User: The target is an MPN domain-containing protein from Sphingomonadales, possibly just one domain of it: MRLAIPAGVPTPSTAGTQSGQRNHMHLNAMLLYLREQIFAHGGGNEHLHAIFLDADRGFLADRRIVSGNGTALALRMRALFTMALQIGSRSLIVAHNHPSGDCRPSVHDIAATRRMAAIAAALDIELLDHIIITPDRAYSMRAGGDL

The starting design is a 94-residue minibinder: MVEKLKKILEELLKEKKVKEILGKNFEKEVKLEDVEPKVALEPSSYEGKPGKEIEKYLLKLRYKYKDEEGKERNGFEVLFVPVEDIEKIIKKIE

Predicted structure:
């Protein structure tokens, strides 16, 4: 099994850590950061969050991706990649929550993630991972072999 | 300490009872890949306040499950388990 945290990804919980020393600690710190960011708006609705990284996996920005309603995945992807291009992002980590409390990806989540990765690759952007998170657990699609 | 806890949890995970206590219905055997103590923020209730730091164990689990179409898949997840809950699990088994 391979954990999908790329080397060099900084997080606020690892502030002061220089690139190059962050492999295992960045996974856990990234998960905890995403948990806080996603649940700052409550866990009752599904939220998509993105971390935008440069070519060296340096942090550029993070954003909550807002779409019109919760059924329009294509609208979320359009917003995601619009932001990625505006920011100059070269790699992405995305995350969302399941209000059900089960962090396992649905078949739809897996298909959407693979489509997202294909679109990212066509734009010379790498989708590094898609994390599904609940207050008490997280699922990495890359570590699970779904990406 | 952490090594002893990992060994205890590995043995307890062979028992069906621990899977039920962890609140997870795993269709296939669960493998505990790692246990790490971490300080974690509890999610804020909302409106931008940061959560409190609470000591937890991060349990990294690998398992198999069936998706909603009946296809078997590999799973990997990290459980954020408060130290208090680990103590309860150990006590319940005794």
């Amino acid at each position: 099994m391979r954990l999908a945290i790329p080397a060099g990804v900084p997080t606020p919980s690892t502030a002061g850590t220089q690139s190059g020393q962050r492999n295992h600690m960045h996974l856990n710190a990234m998960l905890l950061y995403l948990r806080e960011q996603i649940f700052a708006h409550g866990g009752g609705n599904e939220h998509l969050h993105a971390i935008f990284l440069d070519a060296d996996r340096g942090f550029l920005a993070d954003r909550r991706i807002v779409s019109g309603n919760g059924t329009a995945l294509a609208l979320r992807m359009r917003a995601l990649f619009t932001m990625a291009l505006q920011i100059g992002s070269r790699s992405l980590i995305v995350a969302h929550n399941h209000p059900s409390g089960d962090c396992r990806p649905s078949v739809h989540d897996i298909a959407a993630t693979r489509r997202m990765a294909a679109i990212a690759a066509a734009l010379d952007i790498e989708l590094l991972d898609h994390i599904i998170i609940t207050p008490d657990r997280a699922y990495s699609m890359r570590a699970g072999g779904d990406l | 300490m952490v090594e002893k806890l990992k060994k205890i949890l590995e043995e307890l995970l062979k028992e069906k009872k621990v899977k039920e206590i962890l609140g997870k219905n795993f269709e296939k055997e669960v493998k505990l890949e790692d246990v790490e103590p971490k300080v974690a923020l509890e999610p804020s209730s909302y409106e931008g306040k940061p959560g409190k730091e609470i000591e937890k164990y991060l349990l990294k689990l690998r398992y198999k499950y069936k998706d909603e179409e009946g296809k078997e898949r590999n799973g990997f997840e990290v459980l954020f388990v408060p130290v208090e809950d680990i103590e309860k699990i150990i006590k319940k088994i005794e």

Where do they meet?

Model: The binder's third strand pairs with the target's backbone from D136 to Y139. Its first two strands reach a target helix carrying N28 and R35, while binder residues 67 to 69 gather around target V107. All structures and binding effects here are computed rather than measured.

User: Each variant puts swaps into the running best, initially the starting binder. What does Y63E do?

Model: Predicted binding is essentially unchanged, so the start remains the running best. On the second strand, Y63 only grazes target R104 and Y139, and glutamate grazes just R104. The pose shifts, gaining packing on target A29 and L32 but losing contacts with R35, V107 and I110, changes that may offset each other.

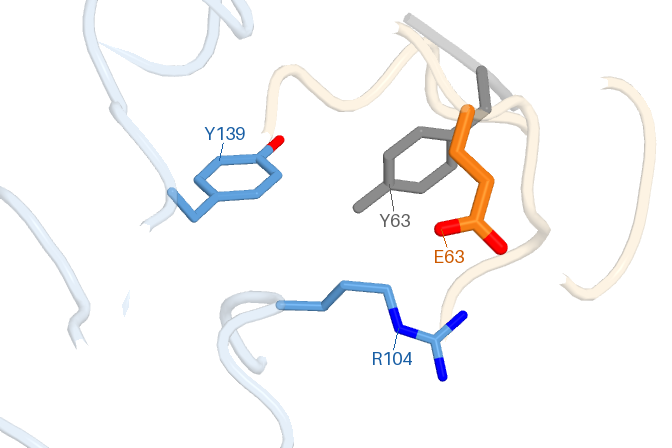
Y63E is shown near target R104 and Y139, with the old side chain gray, the new one orange and target residues blue. Each close-up shows one of several predicted models, with close polar atoms joined by dashes; a bond that most other predictions lack is treated as absent in the text.

User: What about K49N with R73T?

Model: This variant scores below the running best. Binder K49, in a loop, has no lasting target contact, but third-strand R73 lies against target I110 and forms a salt bridge with D146. Short, neutral threonine cannot supply that bridge, a possible cause, though the variant's placement is uncertain and neither swap is isolated.

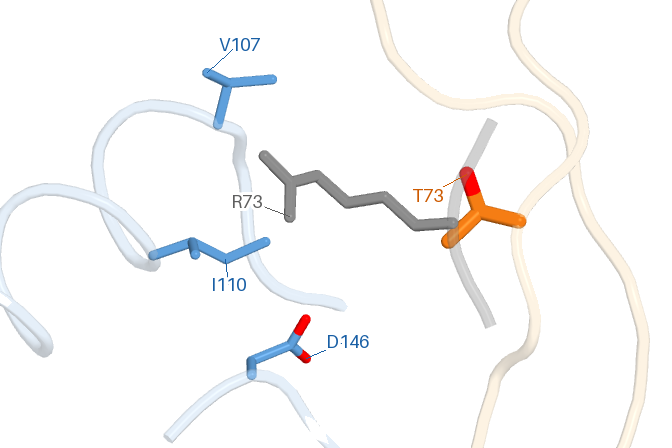
R73T is shown with target V107, I110 and D146.

User: And R62W with E77Y?

Model: Predicted binding is greatly reduced. Binder R62 originally hydrogen-bonds to the backbone of target A143, while binder E77 rests on target C103 and pairs with R137. Bulky aromatics may suit neither polar role, but there is no reliable pose to check.

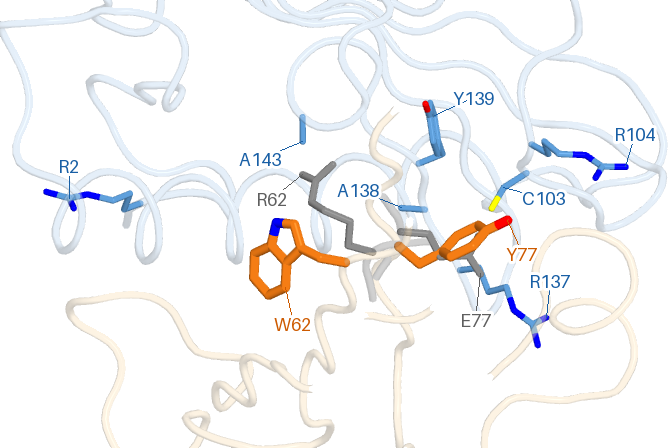
R62W and E77Y appear with target C103, R137 and A143.

User: How do E36I and E77M fare together?

Model: They make a far poorer predicted binder. Isoleucine cannot reproduce the hydrogen bond from first-strand E36 to target N28, nor methionine the salt bridge to target R137. Either loss could matter, and the new contacts cannot be assigned with confidence.

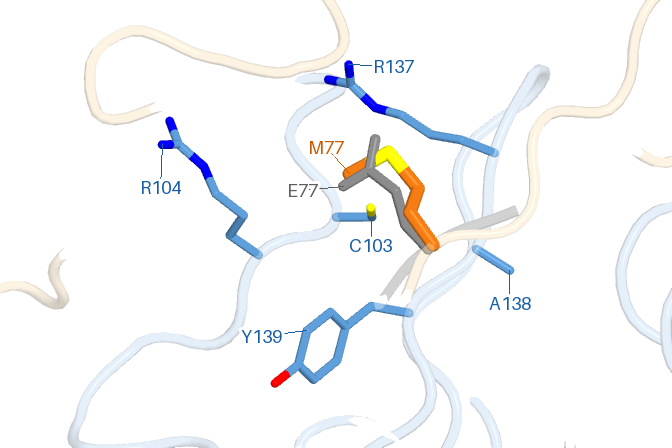
E77M is shown among target C103, R137 and Y139.

User: What happens with K56Y?

Model: Predicted binding is greatly improved, and this becomes the running best. On the second strand, K56 holds a positive charge close to target R35, also positive. Tyrosine instead lies against that arginine and hydrogen-bonds to it, probably turning repulsion into attraction. Binder L41 also gains packing on target E36, although binder E42 loses its salt bridge to target R35.

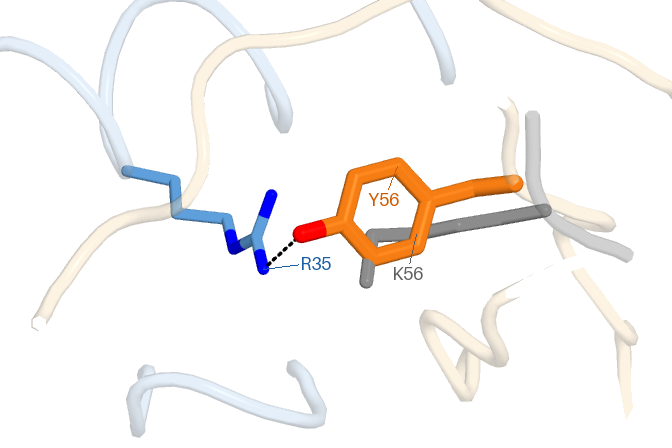
K56Y is shown beside target R35.

User: With Y56 in place, what do E77P and V78T do?

Model: They are predicted to impair binding severely. Binder E77 contacts target C103, R137 and Y139, while binder V78 touches target L31 and pairs backbones with A138. No dependable pose emerges, but proline could distort the pairing strand, and threonine would bring a polar group to a hydrophobic contact.

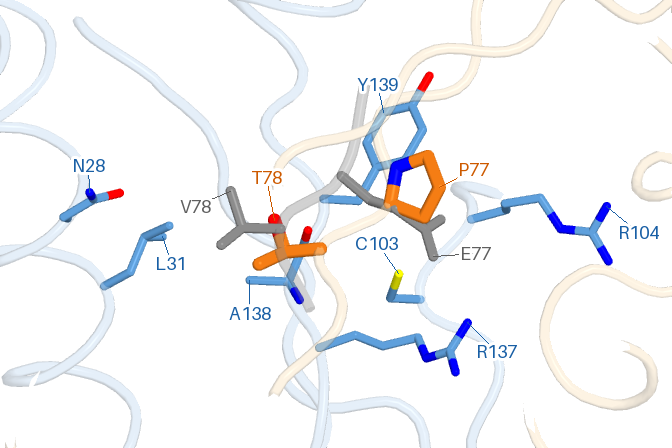
E77P and V78T are overlaid on the earlier design's pose, near target L31, C103, R137 and A138.

User: What about K60N?

Model: It scores far above the running best and takes its place. Second-strand K60 hydrogen-bonds to the backbone of target H24. Asparagine nestles against H24 and hydrogen-bonds to both it and target N28. The shorter side chain may let the surfaces settle together, since binder E36 and F76 gain packing on target M25 and H24, respectively.

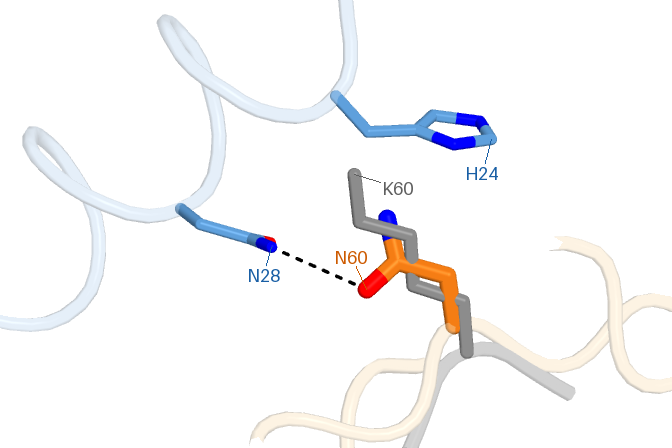
K60N appears with target H24 and N28.

User: What comes of E33K with E36Y?

Model: This is expected to be a much weaker binder. On the first strand, E33 hydrogen-bonds to target H24, while E36 touches target M25 and hydrogen-bonds to N28. A charge reversal plus a large ring might disrupt this patch, though the variant cannot be placed reliably.

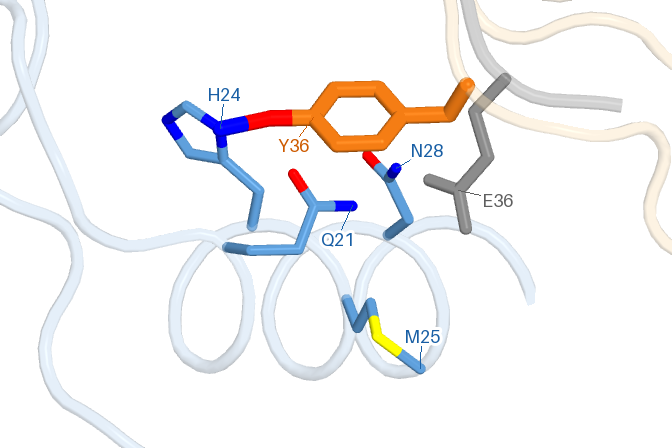
E36Y is shown with target Q21, H24, M25 and N28.

User: And E36I alone?

Model: It scores about level with the running best and is not kept. Isoleucine trades the hydrogen bond to target N28 for packing across H24, M25 and N28, and binder N60 loses its hydrogen bond to target H24. This tolerance points toward E77M as the trouble in the earlier pair, although the surrounding binder has since changed.

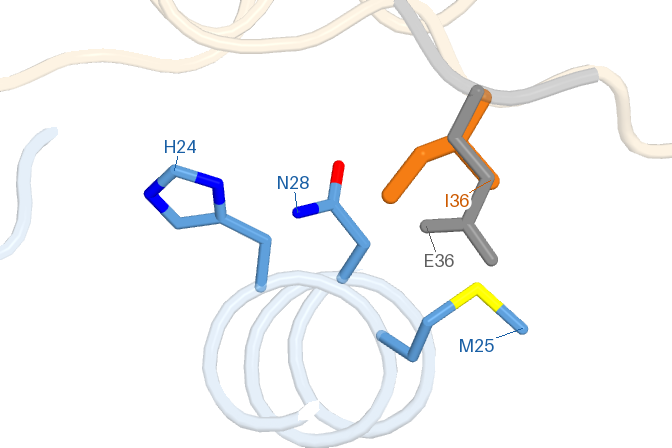
E36I appears beside target H24, M25 and N28.

User: What do P43L and F80M do?

Model: Predicted binding is sharply reduced. Third-strand F80 sits between the target's helix and strand. Methionine keeps the backbone hydrogen bond to target D136 but loses L31, I133 and A138, suggesting that the ring fills this space better. Leucine at binder loop position 43 adds contact with target F39, yet removes proline's rigidity and may share the blame. Contacts with target H24 and M25 are lost too.

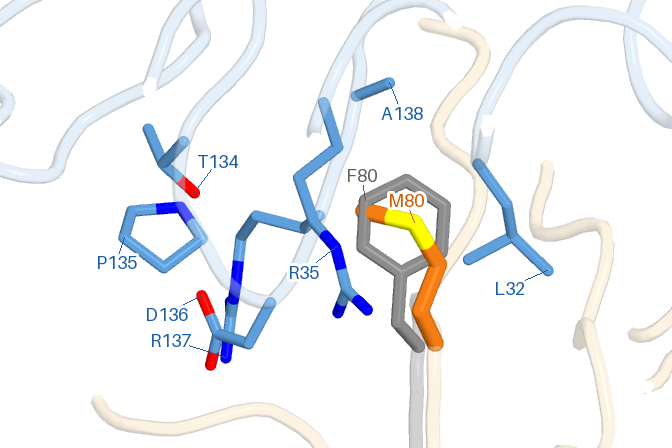
F80M is shown among target L32, R35, D136, R137 and A138.

User: How does E68Q fare?

Model: It scores far below the running best. Binder loop residue E68 fits against target S106 and V107 and hydrogen-bonds to the V107 backbone, whereas glutamine only brushes them. Acidic side chains often favor the exposed backbone NH groups where a helix begins, which may explain the difference. Farther away, binder L41 and P43 lose contacts with target R35.

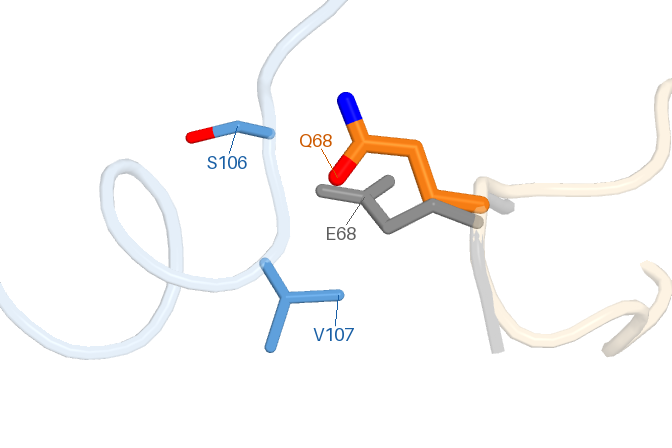
E68Q appears with target S106 and V107.

User: What about N60S with D85N?

Model: The pair is predicted to impair binding. Serine hardly reaches target H24 and N28, giving up asparagine's hydrogen bonds, while binder N25 gains a backbone hydrogen bond to target R104. Position 85, in the binder's third helix, has no persistent target contact in either form. The lost bonds might matter, but the swaps' effects cannot be separated.

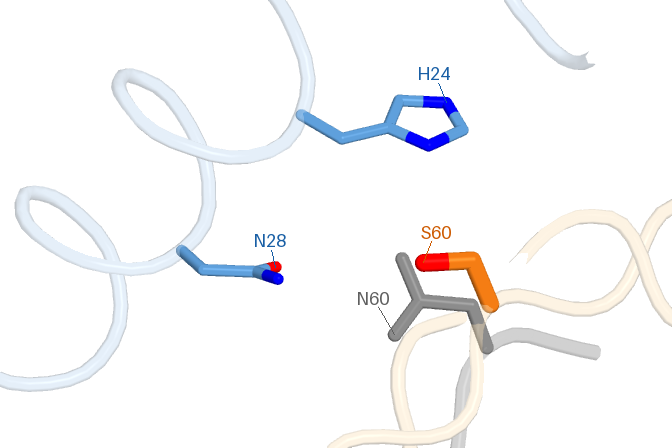
N60S is shown near target H24 and N28.

User: What does L41K change?

Model: Predicted binding stays about the same, so L41 is retained. Either first-strand residue hydrogen-bonds through its backbone to target R35, and lysine replaces packing on target E36 with a salt bridge. Any benefit may be canceled as binder N60 loses its hydrogen bond to target H24 and binder E77 loses contact with target Y139.

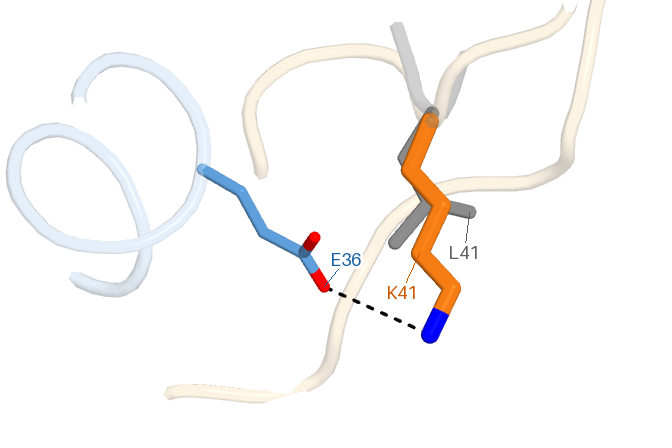
L41K appears beside target E36.

User: And N60S with L79N?

Model: This is a better predicted binder, and both swaps enter the running best. The contacts do not explain why. Serine again gives up the hydrogen bonds to target H24 and N28, binder E33 loses packing on H24, and third-strand N79 leans on target R137 as leucine does. The contrast with the other N60S pair suggests that the partner swap matters, but L79N is not assessed alone.

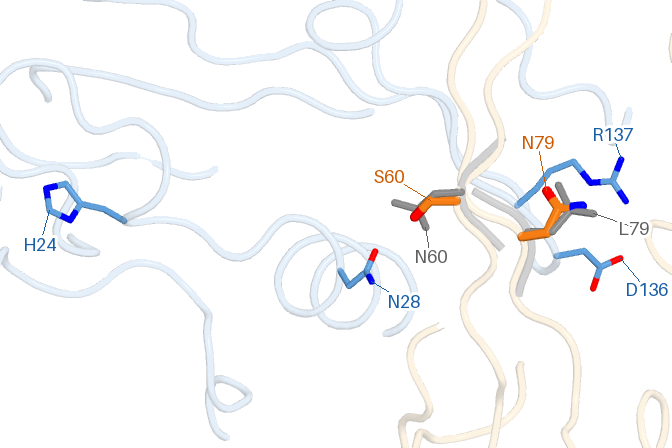
N60S and L79N are shown with target H24, N28, D136 and R137.

User: What happens with K38M?

Model: Predicted binding is effectively unchanged, and K38 stays. This first-strand lysine already touches target L32, and methionine extends the contact to N28 and A29. The broader packing apparently offers little net advantage.

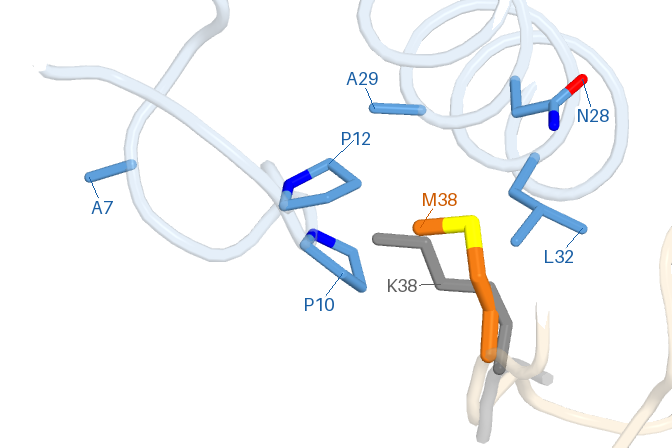
K38M appears near target N28, A29 and L32.

User: How about Y65R with R73Y?

Model: The variant is a much poorer predicted binder. On the second strand, R65 keeps tyrosine's contacts with target Y139, loses R104 and gains a salt bridge with D146. Binder Y73 touches target G145 in place of I110 and D146. Binder E68 and N74 also lose their hydrogen bonds to target V107 and Y139, so relocating the bridge seems not to compensate for disturbing its surroundings.

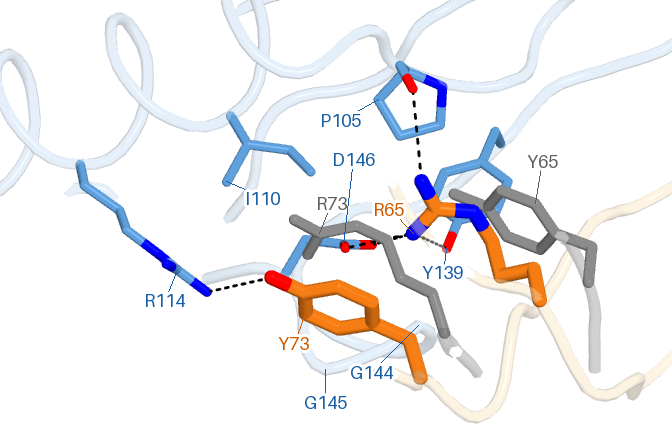
Y65R and R73Y are shown with target I110, Y139, G145 and D146.

User: What do E47L and L58Q do?

Model: Together they are predicted to impair binding greatly. Binder loop residue E47 rests on target H41, whereas leucine only skims A40 and G42. Second-strand L58 covers target N28 and L32; glutamine keeps L32 and hydrogen-bonds to the N28 backbone. Burying a polar amide may be costly, though either swap could be responsible. Contacts with target L27, R104 and V107 also disappear elsewhere.

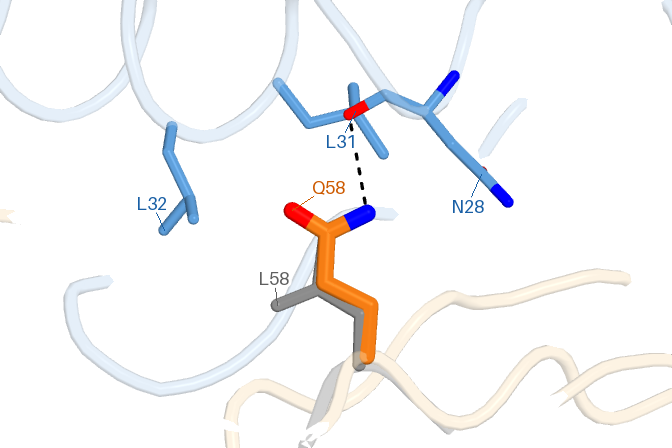
L58Q appears with target N28, L31 and L32.

User: Which design is best overall?

Model: The one carrying K56Y, K60S (by way of N60) and L79N. It has a confidently modelled interface and is expected to be a far stronger binder than the start.

Its sequence is: MVEKLKKILEELLKEKKVKEILGKNFEKEVKLEDVEPKVALEPSSYEGKPGKEIEYYLLSLRYKYKDEEGKERNGFEVNFVPVEDIEKIIKKIE

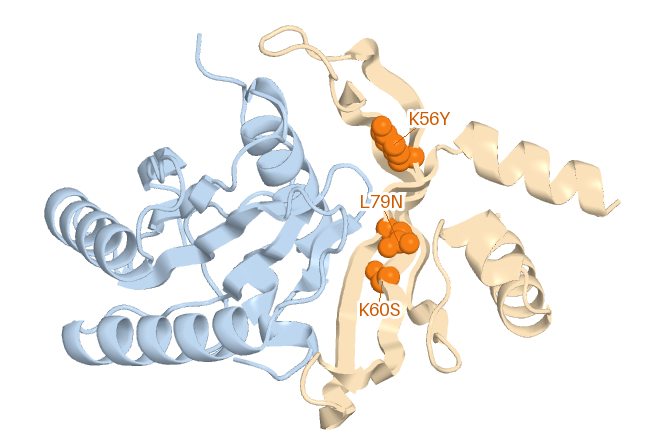
The final complex shows the target in pale blue and the binder in pale orange, with side chains that differ from the start as orange spheres.

User: What does this target want from a binder?

Model: The predictions favor a strand that pairs with the target's D136 to S140 stretch through binder N74, F76, V78 and F80, with the last three laying hydrophobic side chains against the target helix. They favor tyrosine over lysine at binder position 56, opposite target R35, and glutamate over glutamine at 68, beside target V107. At binder position 60, a small, neutral polar residue appears preferable to lysine: asparagine on its own, or serine when accompanied by N79.

Evidence from paired swaps is less direct, but supports keeping the binder's aromatic F80 and Y65, acidic E77, basic R73 and hydrophobic L58 and V78. Binder positions 36, 38, 41 and 63 each tolerate a single swap without a clear predicted gain.

The predictions argue against a positive charge at binder position 56, proline within the pairing strand, and neutralizing E68. They also caution against judging a swap by one new contact, since an added salt bridge or hydrogen bond can come with losses elsewhere in the interface.